The starting design was a 122-residue nanobody directed at a bacterial DUF2750 domain-containing protein. All structures and effects on binding came from computational predictions of the interface, not from measurement.

Target sequence: MGISSAHATAFYSEVAASKVIWTIRDAAGFPAPKSTSSGRAIPFWSSESRATLVVKNVSAYFGFKIVAISLDEFFARWIPGLENDGLLAGLNWSGERATGYDVLPGDLSRNLEAACHR

Starting binder sequence: QVQLVESGGGLVQPGGSLRLSCAASGFTFSNYIMTWVRQAPGKGPEWIADIYPDGTIYRDDSTKGRFTISRDNAKNTLYLQMTSLKPEDTALYYCTADRSKKPFGPRNYAYRGPGTQVTVSS

A model of the two together, with the target as the first chain:
Amino acid sequence: MGISSAHATAFYSEVAASKVIWTIRDAAGFPAPKSTSSGRAIPFWSSESRATLVVKNVSAYFGFKIVAISLDEFFARWIPGLENDGLLAGLNWSGERATGYDVLPGDLSRNLEAACHR
Amino acid sequence: QVQLVESGGGLVQPGGSLRLSCAASGFTFSNYIMTWVRQAPGKGPEWIADIYPDGTIYRDDSTKGRFTISRDNAKNTLYLQMTSLKPEDTALYYCTADRSKKPFGPRNYAYRGPGTQVTVSS
């Protein structure tokens, strides 16, 4: 299992426990950089510390602010918005380029629901 | 025809409080995401908080204990209550409006006010 896949797996268990998802933005909004698949992804983290490492260490994200999203709001607002815009969700992006495993929002929603009922 | 006009800025000592207002006209205020942004001299714009039509708030963690965003849809007015002000809060504070109903996507900030200056100095 690669590092990106391990971080993606940890995302589900950590969010199921905390009921909080973390993301980042600047004054222009929430970033949706190109994914390695042929779309764009908005990044999410399963902990504040994971997001903090990115904004402190990845130059593309210097100055970005960290935002907490409750799991209920994530299901109610973020998942439908990602689906409507054809965007992927990045899970626990890490490393010098802040990259990782990107998933369809429908798959993310199903996997989170499954993790919360385990 | 669309107007956003901020007020309530001024000179204040460290530890002080200010309440900023953003009076809106020319659009259906209650349908818009309203945002406070600040810009200090020589720096880029810095997002503070959003408030959505349904009352949902996203805010910058660094000021969340001191700054409170609110809106009064009956008065078409957005507010920022600031407490425990510090010299680093010195900036031009302005409001923006965005019609988007989702939390993300490019913010065009189609409507922006001229801002109100906040200066925190002893």
């Amino acid at each position: 299992m690669g590092i990106s896949s391990a971080h993606a797996t940890a995302f589900y268990s950590e969010v199921a426990a905390s009921k909080v998802i973390w993301t980042i933005r600047d004054a222009a909004g929430f970033p949706a950089p190109k994914s390695t698949s042929s779309g764009r992804a908005i990044p999410f983290w399963s902990s504040e510390s994971r997001a903090t490492l990115v904004v402190k260490n990845v130059s593309a994200y210097f100055g970005f602010k960290i935002v907490a999203i409750s799991l209920d709001e994530f299901f109610a607002r973020w998942i439908p918005g990602l689906e409507n815009d054809g965007l992927l969700a990045g899970l626990n992006w890490s490393g010098e380029r802040a990259t990782g495993y990107d998933v369809l929002p429908g798959d993310l929603s199903r996997n989170l629901e499954a993790a919360c009922h385990r | 025809q669309v107007q956003l006009v901020e007020s309530g800025g001024g000179l204040v000592q460290p530890g002080g409080s200010l309440r900023l207002s953003c009076a809106a006209s020319g659009f259906t205020f209650s349908n818009y995401i309203m945002t406070w942004v600040r810009q200090a001299p020589g720096k880029g714009p810095e997002w503070i908080a959003d408030i959505y039509p349904d009352g949902t708030i996203y805010r910058d963690d660094s000021t969340k204990g001191r700054f409170t965003i609110s809106r009064d849809n009956a008065k078409n007015t957005l507010y920022l209550q600031m407490t425990s002000l510090k010299p680093e809060d010195t900036a031009l504070y302005y409001c923006t409006a965005d019609r988007s109903k989702k939390p993300f996507g490019p913010r065009n900030y189609a409507y922006r006010g001229p801002g109100t200056q906040v200066t925190v100095s002893s």

Residues were numbered sequentially along each chain, without an antibody numbering scheme. The binder met the target with its framework and two loops, CDR2 and CDR3. In the framework, Trp47 lay against the target's strand residues Arg25, Lys65 and Val67, while Glu46 and Asp60 formed salt bridges with that lysine. In CDR2, Asp50 paired with target Arg25; Tyr52, Asp54 and Thr56 gathered around target Arg77; and Tyr58 hydrogen-bonded to target Glu73 and Trp78. In CDR3, Phe104 rested in a largely nonpolar patch that included target Phe30, Ile42, Trp78, Leu82 and Leu87.

## Variant 1: p.Arg107Gln

Due to p.Arg107Gln in CDR3, the predicted interaction was severely undermined, and the starting design remained the incumbent, the best design so far. Binder Arg107 had sat close to the like charge of target Arg25, so a neutral amide might have relieved repulsion. Yet the variant could not be placed reliably on the target, a result the original contacts did not explain.

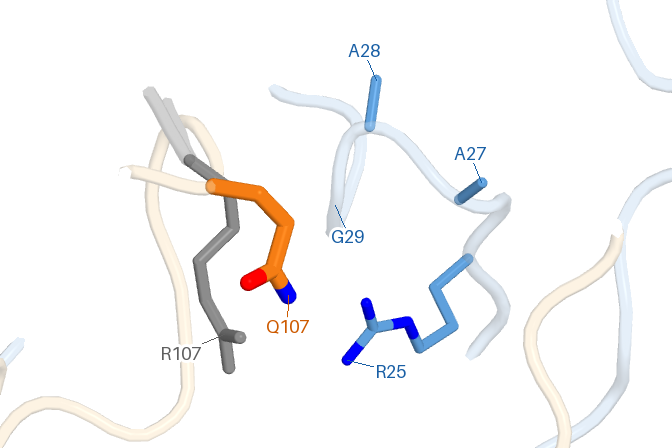
The p.Arg107Gln site with target Arg25, Ala27, Ala28 and Gly29, showing the old side chain in gray, the new in orange and target residues in blue. In every panel, a dashed line is a polar contact in that particular model; the text follows the consensus of the predictions, so the two can differ.

## Variant 2: p.Asp54Glu

When the binder took on p.Asp54Glu in CDR2, its engagement with the target was predicted to be preserved. The longer acid kept the salt bridge with target Arg77, although binder Thr56 lost its hydrogen bond to that arginine. With no clear gain, the incumbent stood.

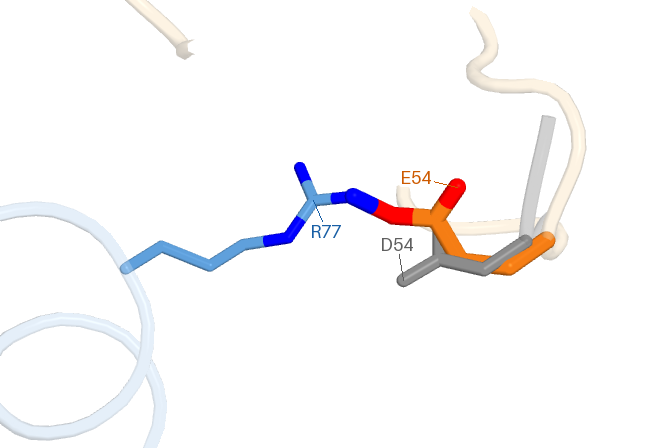
The p.Asp54Glu site beside target Arg77.

## Variant 3: p.Asp54Thr

With p.Asp54Thr, the modelled association seemed to deteriorate. Threonine, being uncharged, could not replace the salt bridge to target Arg77, and no dependable pose emerged. Together with the tolerated glutamate, this suggested that charge mattered more here than exact length.

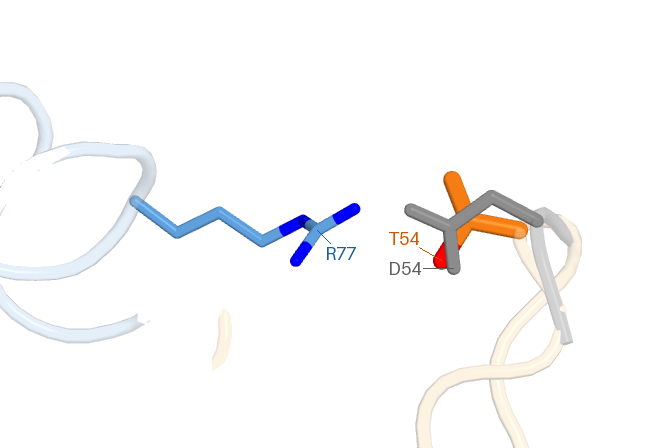
The p.Asp54Thr site beside target Arg77.

## Variant 4: p.Tyr52Asp

Due to p.Tyr52Asp in CDR2, the computed interaction was undermined. The tyrosine had leaned on target Arg77, and without it the binder's placement became uncertain. An acid could in principle pair with arginine, but it apparently made a poor substitute for a broad aromatic surface.

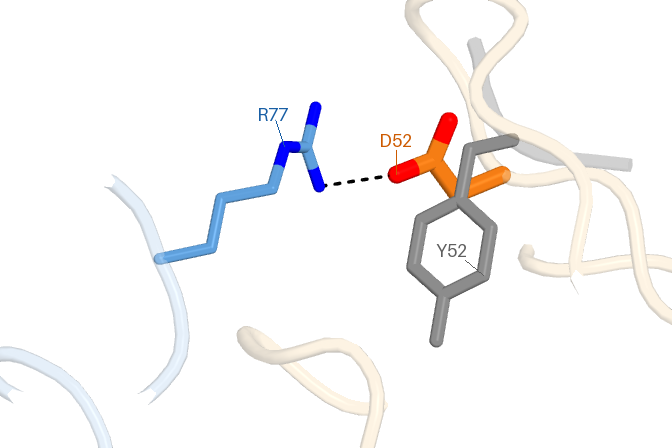
The p.Tyr52Asp site beside target Arg77.

## Variant 5: p.Tyr58Ala/p.Pro103Gly/p.Phe104Tyr

When the binder took on p.Tyr58Ala/p.Pro103Gly/p.Phe104Tyr, its predicted engagement was greatly impaired. In CDR2, Tyr58 had touched target Val67, Glu73 and Trp78; in CDR3, Pro103 had met target Arg77 and Trp78, and Phe104 had occupied the nonpolar patch. The mutations removed an aromatic ring, loosened the backbone and added a hydroxyl. No trustworthy pose resulted, and the blame could not be assigned to any one of them.

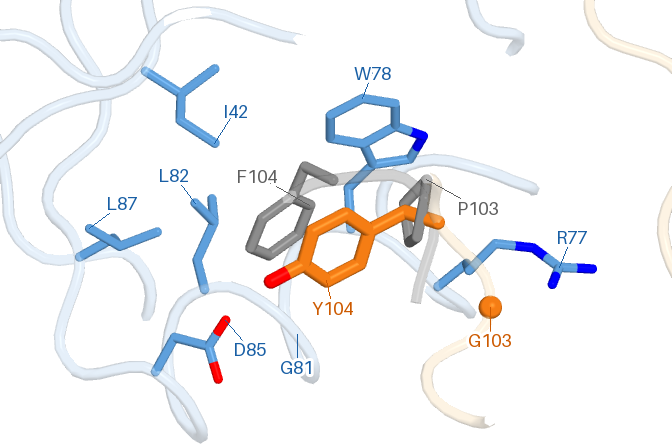
The p.Pro103Gly/p.Phe104Tyr sites, with the variant laid onto the incumbent's pose, near target Ile42, Arg77, Trp78, Leu82 and Leu87.

## Variant 6: p.Phe104Glu

With p.Phe104Glu, the modelled association seemed to deteriorate sharply, leaving no well-defined arrangement. A carboxylate replaced the ring that had nestled among target Phe30, Ile42, Leu82 and Leu87. Stripping water from a charge in such surroundings, close to acidic target Asp85, was probably costly.

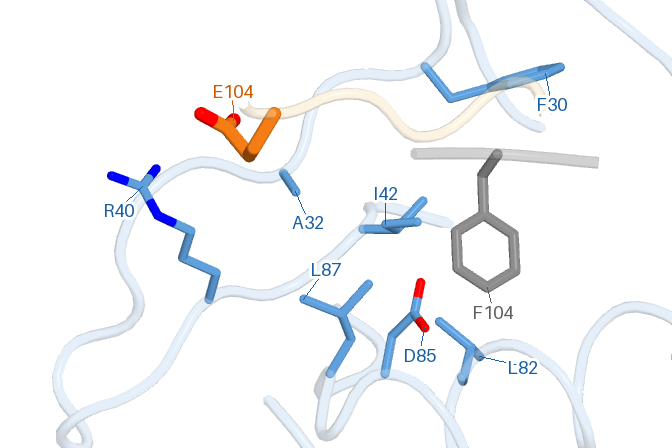
The p.Phe104Glu variant laid onto the incumbent's pose, near target Phe30, Ile42, Leu82, Asp85 and Leu87.

## Variant 7: p.Thr56Val/p.Ser100Thr/p.Pro103Gln

Due to p.Thr56Val/p.Ser100Thr/p.Pro103Gln, the predicted interaction was reinforced, and this variant became the incumbent. In CDR2, Val56 rested against target Arg77, where threonine had made a hydrogen bond. In CDR3, position 100 had no lasting target contact before or after. Gln103 exchanged proline's contacts with target Arg77 and Trp78 for packing against Gly81 and a hydrogen bond from its own backbone to Asp85.

Nearby, binder Phe104 gained contact with target Arg77 and a backbone hydrogen bond to Asp85, and binder Pro106 reached target Ala32. Binder Tyr58 left target Val67, binder Lys102 lost a salt bridge to target Asp85, and binder Asp61 no longer sat near the like charge of target Glu48. Removing proline, which lacks a backbone NH, may have helped the loop settle around Asp85, but no variant isolated that mutation.

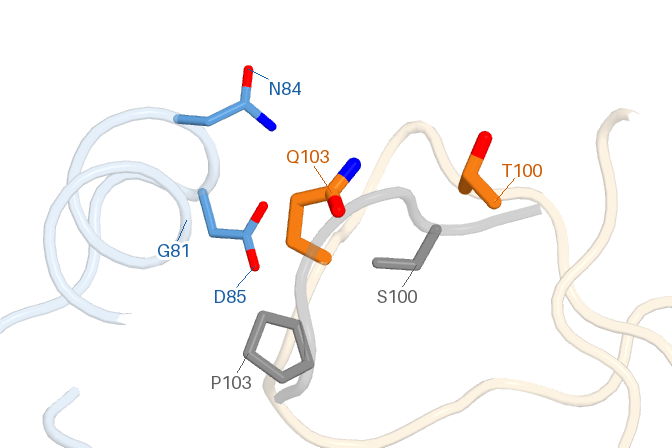
The p.Ser100Thr/p.Pro103Gln sites, with the old binder laid onto the new pose, and target Gly81, Asn84 and Asp85.

## Variant 8: p.Arg99Ser

When the binder took on p.Arg99Ser in CDR3, its engagement was predicted to be enhanced, and the mutation was carried forward. Neither residue held a persistent contact with the target, but binder Tyr109 now lay against target Ala28 and hydrogen-bonded to its backbone. The benefit was presumably indirect, perhaps through the shape of the loop.

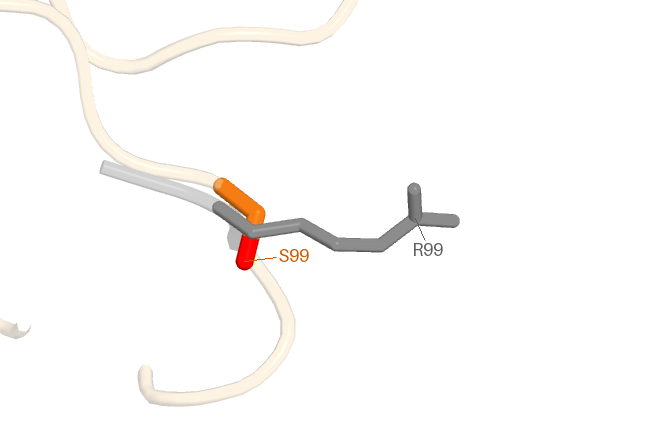
The p.Arg99Ser site, with no target residue near enough to draw.

## Variant 9: p.Ala110Asp

With p.Ala110Asp in CDR3, the computed association seemed to deteriorate, so alanine stayed. Neither side chain touched the target consistently, and the contacts offered no explanation for the cost of the added charge.

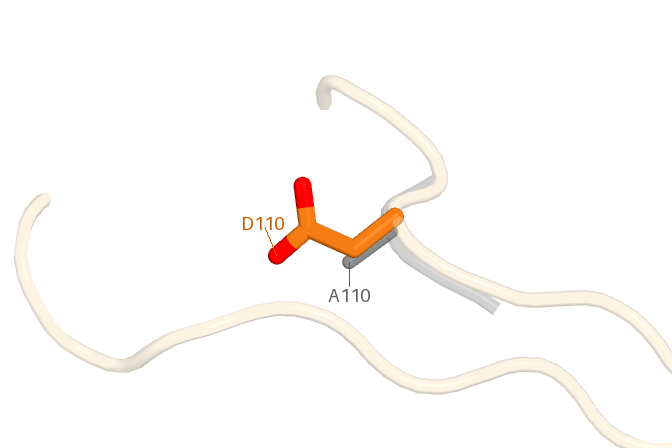
The p.Ala110Asp site, with no target residue near enough to draw.

## Variant 10: p.Phe104Gln

Due to p.Phe104Gln, the predicted interaction was badly undermined. The incumbent's phenylalanine had contacted target Phe30, Arg77, Trp78 and Gly81, with its backbone bonded to Asp85; glutamine only grazed Ile42, Trp78 and Asp85. Binder Lys101 and Lys102 also lost their hydrogen bonds to target Asn84 and Asp85, respectively. Since a neutral amide fared poorly, as the acid had, the loss of the nonpolar ring was the likely common cause.

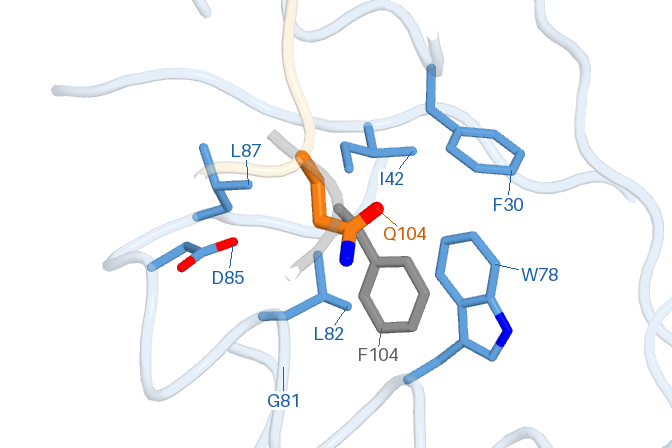
The p.Phe104Gln site among target Phe30, Ile42, Trp78, Gly81 and Asp85.

## Variant 11: p.Gly105Leu

When the binder took on p.Gly105Leu in CDR3, its modelled engagement was heavily impaired. Leucine kept glycine's backbone hydrogen bond to target Asp85 and added packing against Asp85 and Leu87. However, binder Lys101 and Lys102 lost their hydrogen bonds to the target, and Phe104 parted from target Arg77, against which binder Tyr58 now packed. The extra bulk apparently gained local contact at the expense of the surrounding loop.

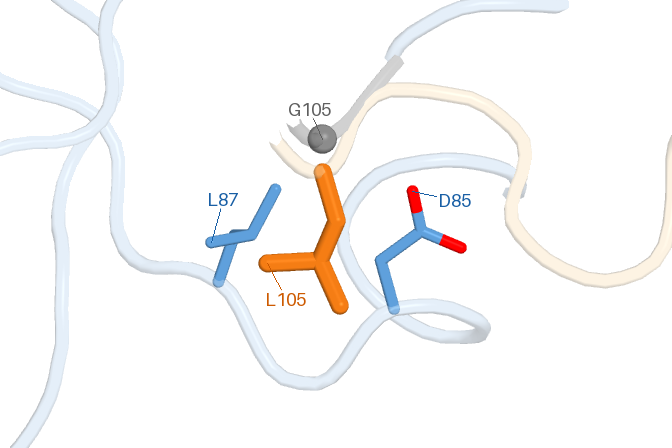
The p.Gly105Leu site beside target Asp85 and Leu87.

## Variant 12: p.Asp54Arg

With p.Asp54Arg, the predicted association seemed to deteriorate steeply. The salt bridge to target Arg77 vanished, and the new arginine found no stable partner on the target. Farther away, binder Tyr109 lost its hydrogen bond to target Ala28. The series at position 54 thus fitted an electrostatic reading: another acid was tolerated, a neutral residue hurt, and a positive one hurt greatly.

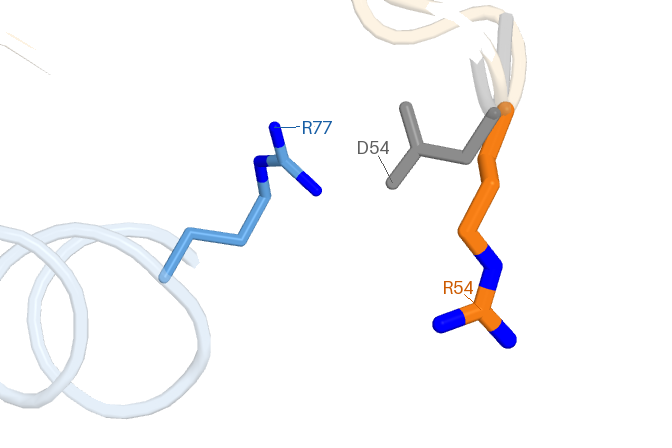
The p.Asp54Arg site with target Arg77.

## Variant 13: p.Tyr109Asn

Due to p.Tyr109Asn in CDR3, the computed interaction was reinforced, giving a new incumbent. Tyrosine had hydrogen-bonded to the backbone of target Ala27 and Ala28 and rested on the latter. Asparagine made no sustained contact, and binder Arg107 also drew away from target Ala28. Contacts were only lost, so they did not account for the improvement.

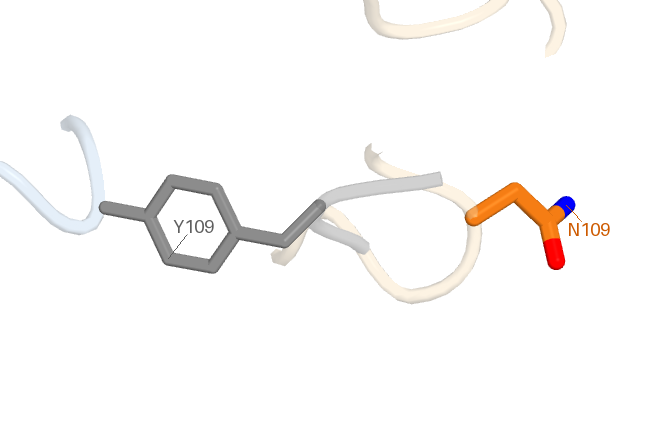
The p.Tyr109Asn site, with the old binder laid onto the new pose and no target residue near enough to draw.

## Variant 14: p.Tyr58Asp

When the binder took on p.Tyr58Asp in CDR2, its engagement was predicted to be impaired. Tyrosine had hydrogen-bonded to target Glu73, Arg77 and Trp78 while lying against Glu73 and Trp78. Aspartate formed a salt bridge with Arg77 but sat near the like charge of Glu73, and binder Asp54 lost its own bridge. Although framework Val37 reached target Ala27, binder Lys101 and Gln103 lost contacts with target Asn84 and Gly81, respectively. The new ion pair appeared merely to replace an existing one, at the price of the ring.

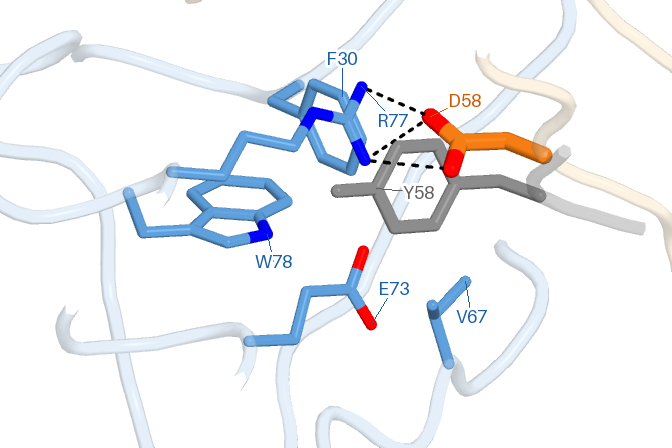
The p.Tyr58Asp site among target Phe30, Val67, Glu73, Arg77 and Trp78.

## Variant 15: p.Asp50Tyr

With p.Asp50Tyr in CDR2, the modelled association seemed to deteriorate drastically, and no convincing pose was found. A large neutral ring replaced the acid that had paired with target Arg25. Lost charge pairing, crowding or both could have been responsible.

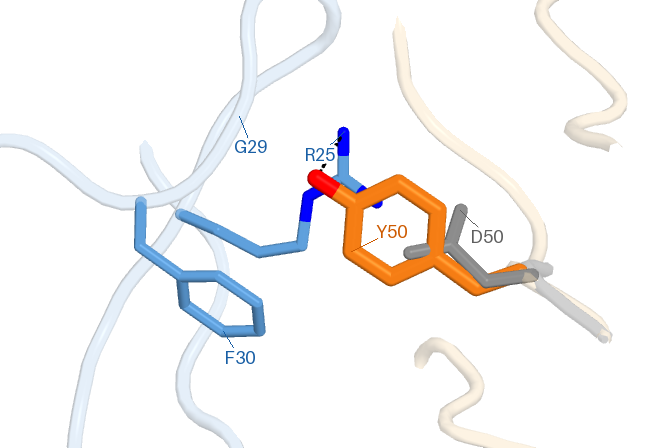
The p.Asp50Tyr site near target Arg25, Gly29 and Phe30.

## Variant 16: p.Gly105Ile

Due to p.Gly105Ile, the predicted interaction was strongly undermined. Isoleucine touched target Gly29 but lacked glycine's backbone hydrogen bond to Asp85, while binder Phe104 traded target Arg77 for Ile42 and Leu82. As with leucine, a bulky side chain at this position probably disturbed the seating of CDR3.

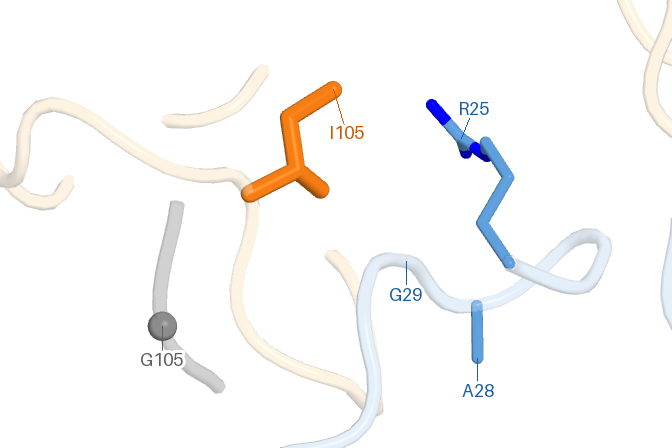
The p.Gly105Ile site, with the old binder laid onto the new pose, near target Arg25, Ala28 and Gly29.

## The resulting design

Variant 13 was the best overall, carrying p.Thr56Val/p.Arg99Ser/p.Ser100Thr/p.Pro103Gln/p.Tyr109Asn. Its predicted binding was far better than that of the starting design, and its interface was modelled with confidence.

Final binder sequence: QVQLVESGGGLVQPGGSLRLSCAASGFTFSNYIMTWVRQAPGKGPEWIADIYPDGVIYRDDSTKGRFTISRDNAKNTLYLQMTSLKPEDTALYYCTADSTKKQFGPRNNAYRGPGTQVTVSS

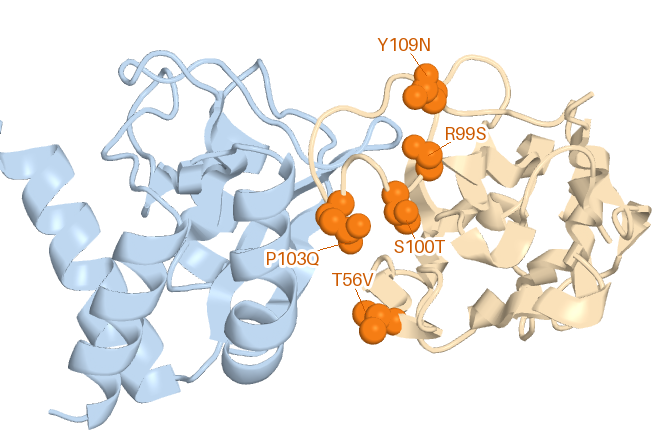
The whole final complex, with the target pale blue, the binder pale orange and side chains that differ from the start as orange spheres.

The predictions favored acidic partners for the target's basic residues: binder Asp50 for Arg25, and aspartate or glutamate at binder position 54 for Arg77. They preferred tyrosine to aspartate at position 58, facing target Glu73 and Trp78, and also at position 52, though Tyr52 was absent from the final contacts. Framework Glu46, Trp47 and Asp60 still met target Lys65 but were never varied.

In CDR3, the predictions favored the nonpolar ring of Phe104 against target Phe30 and Trp78, followed by glycine at 105, with the backbone of residues 103 to 105 hydrogen-bonded to target Asp85. Binder Val56, Thr100 and Gln103 were supported only as a set, while the smaller polar Ser99 and Asn109 each helped without lasting target contact. Disfavored changes to the binder included polar replacement of Phe104, bulk at 105, loss of the acid at 50 or 54 and, for reasons the contacts left open, glutamine at 107 or aspartate at 110.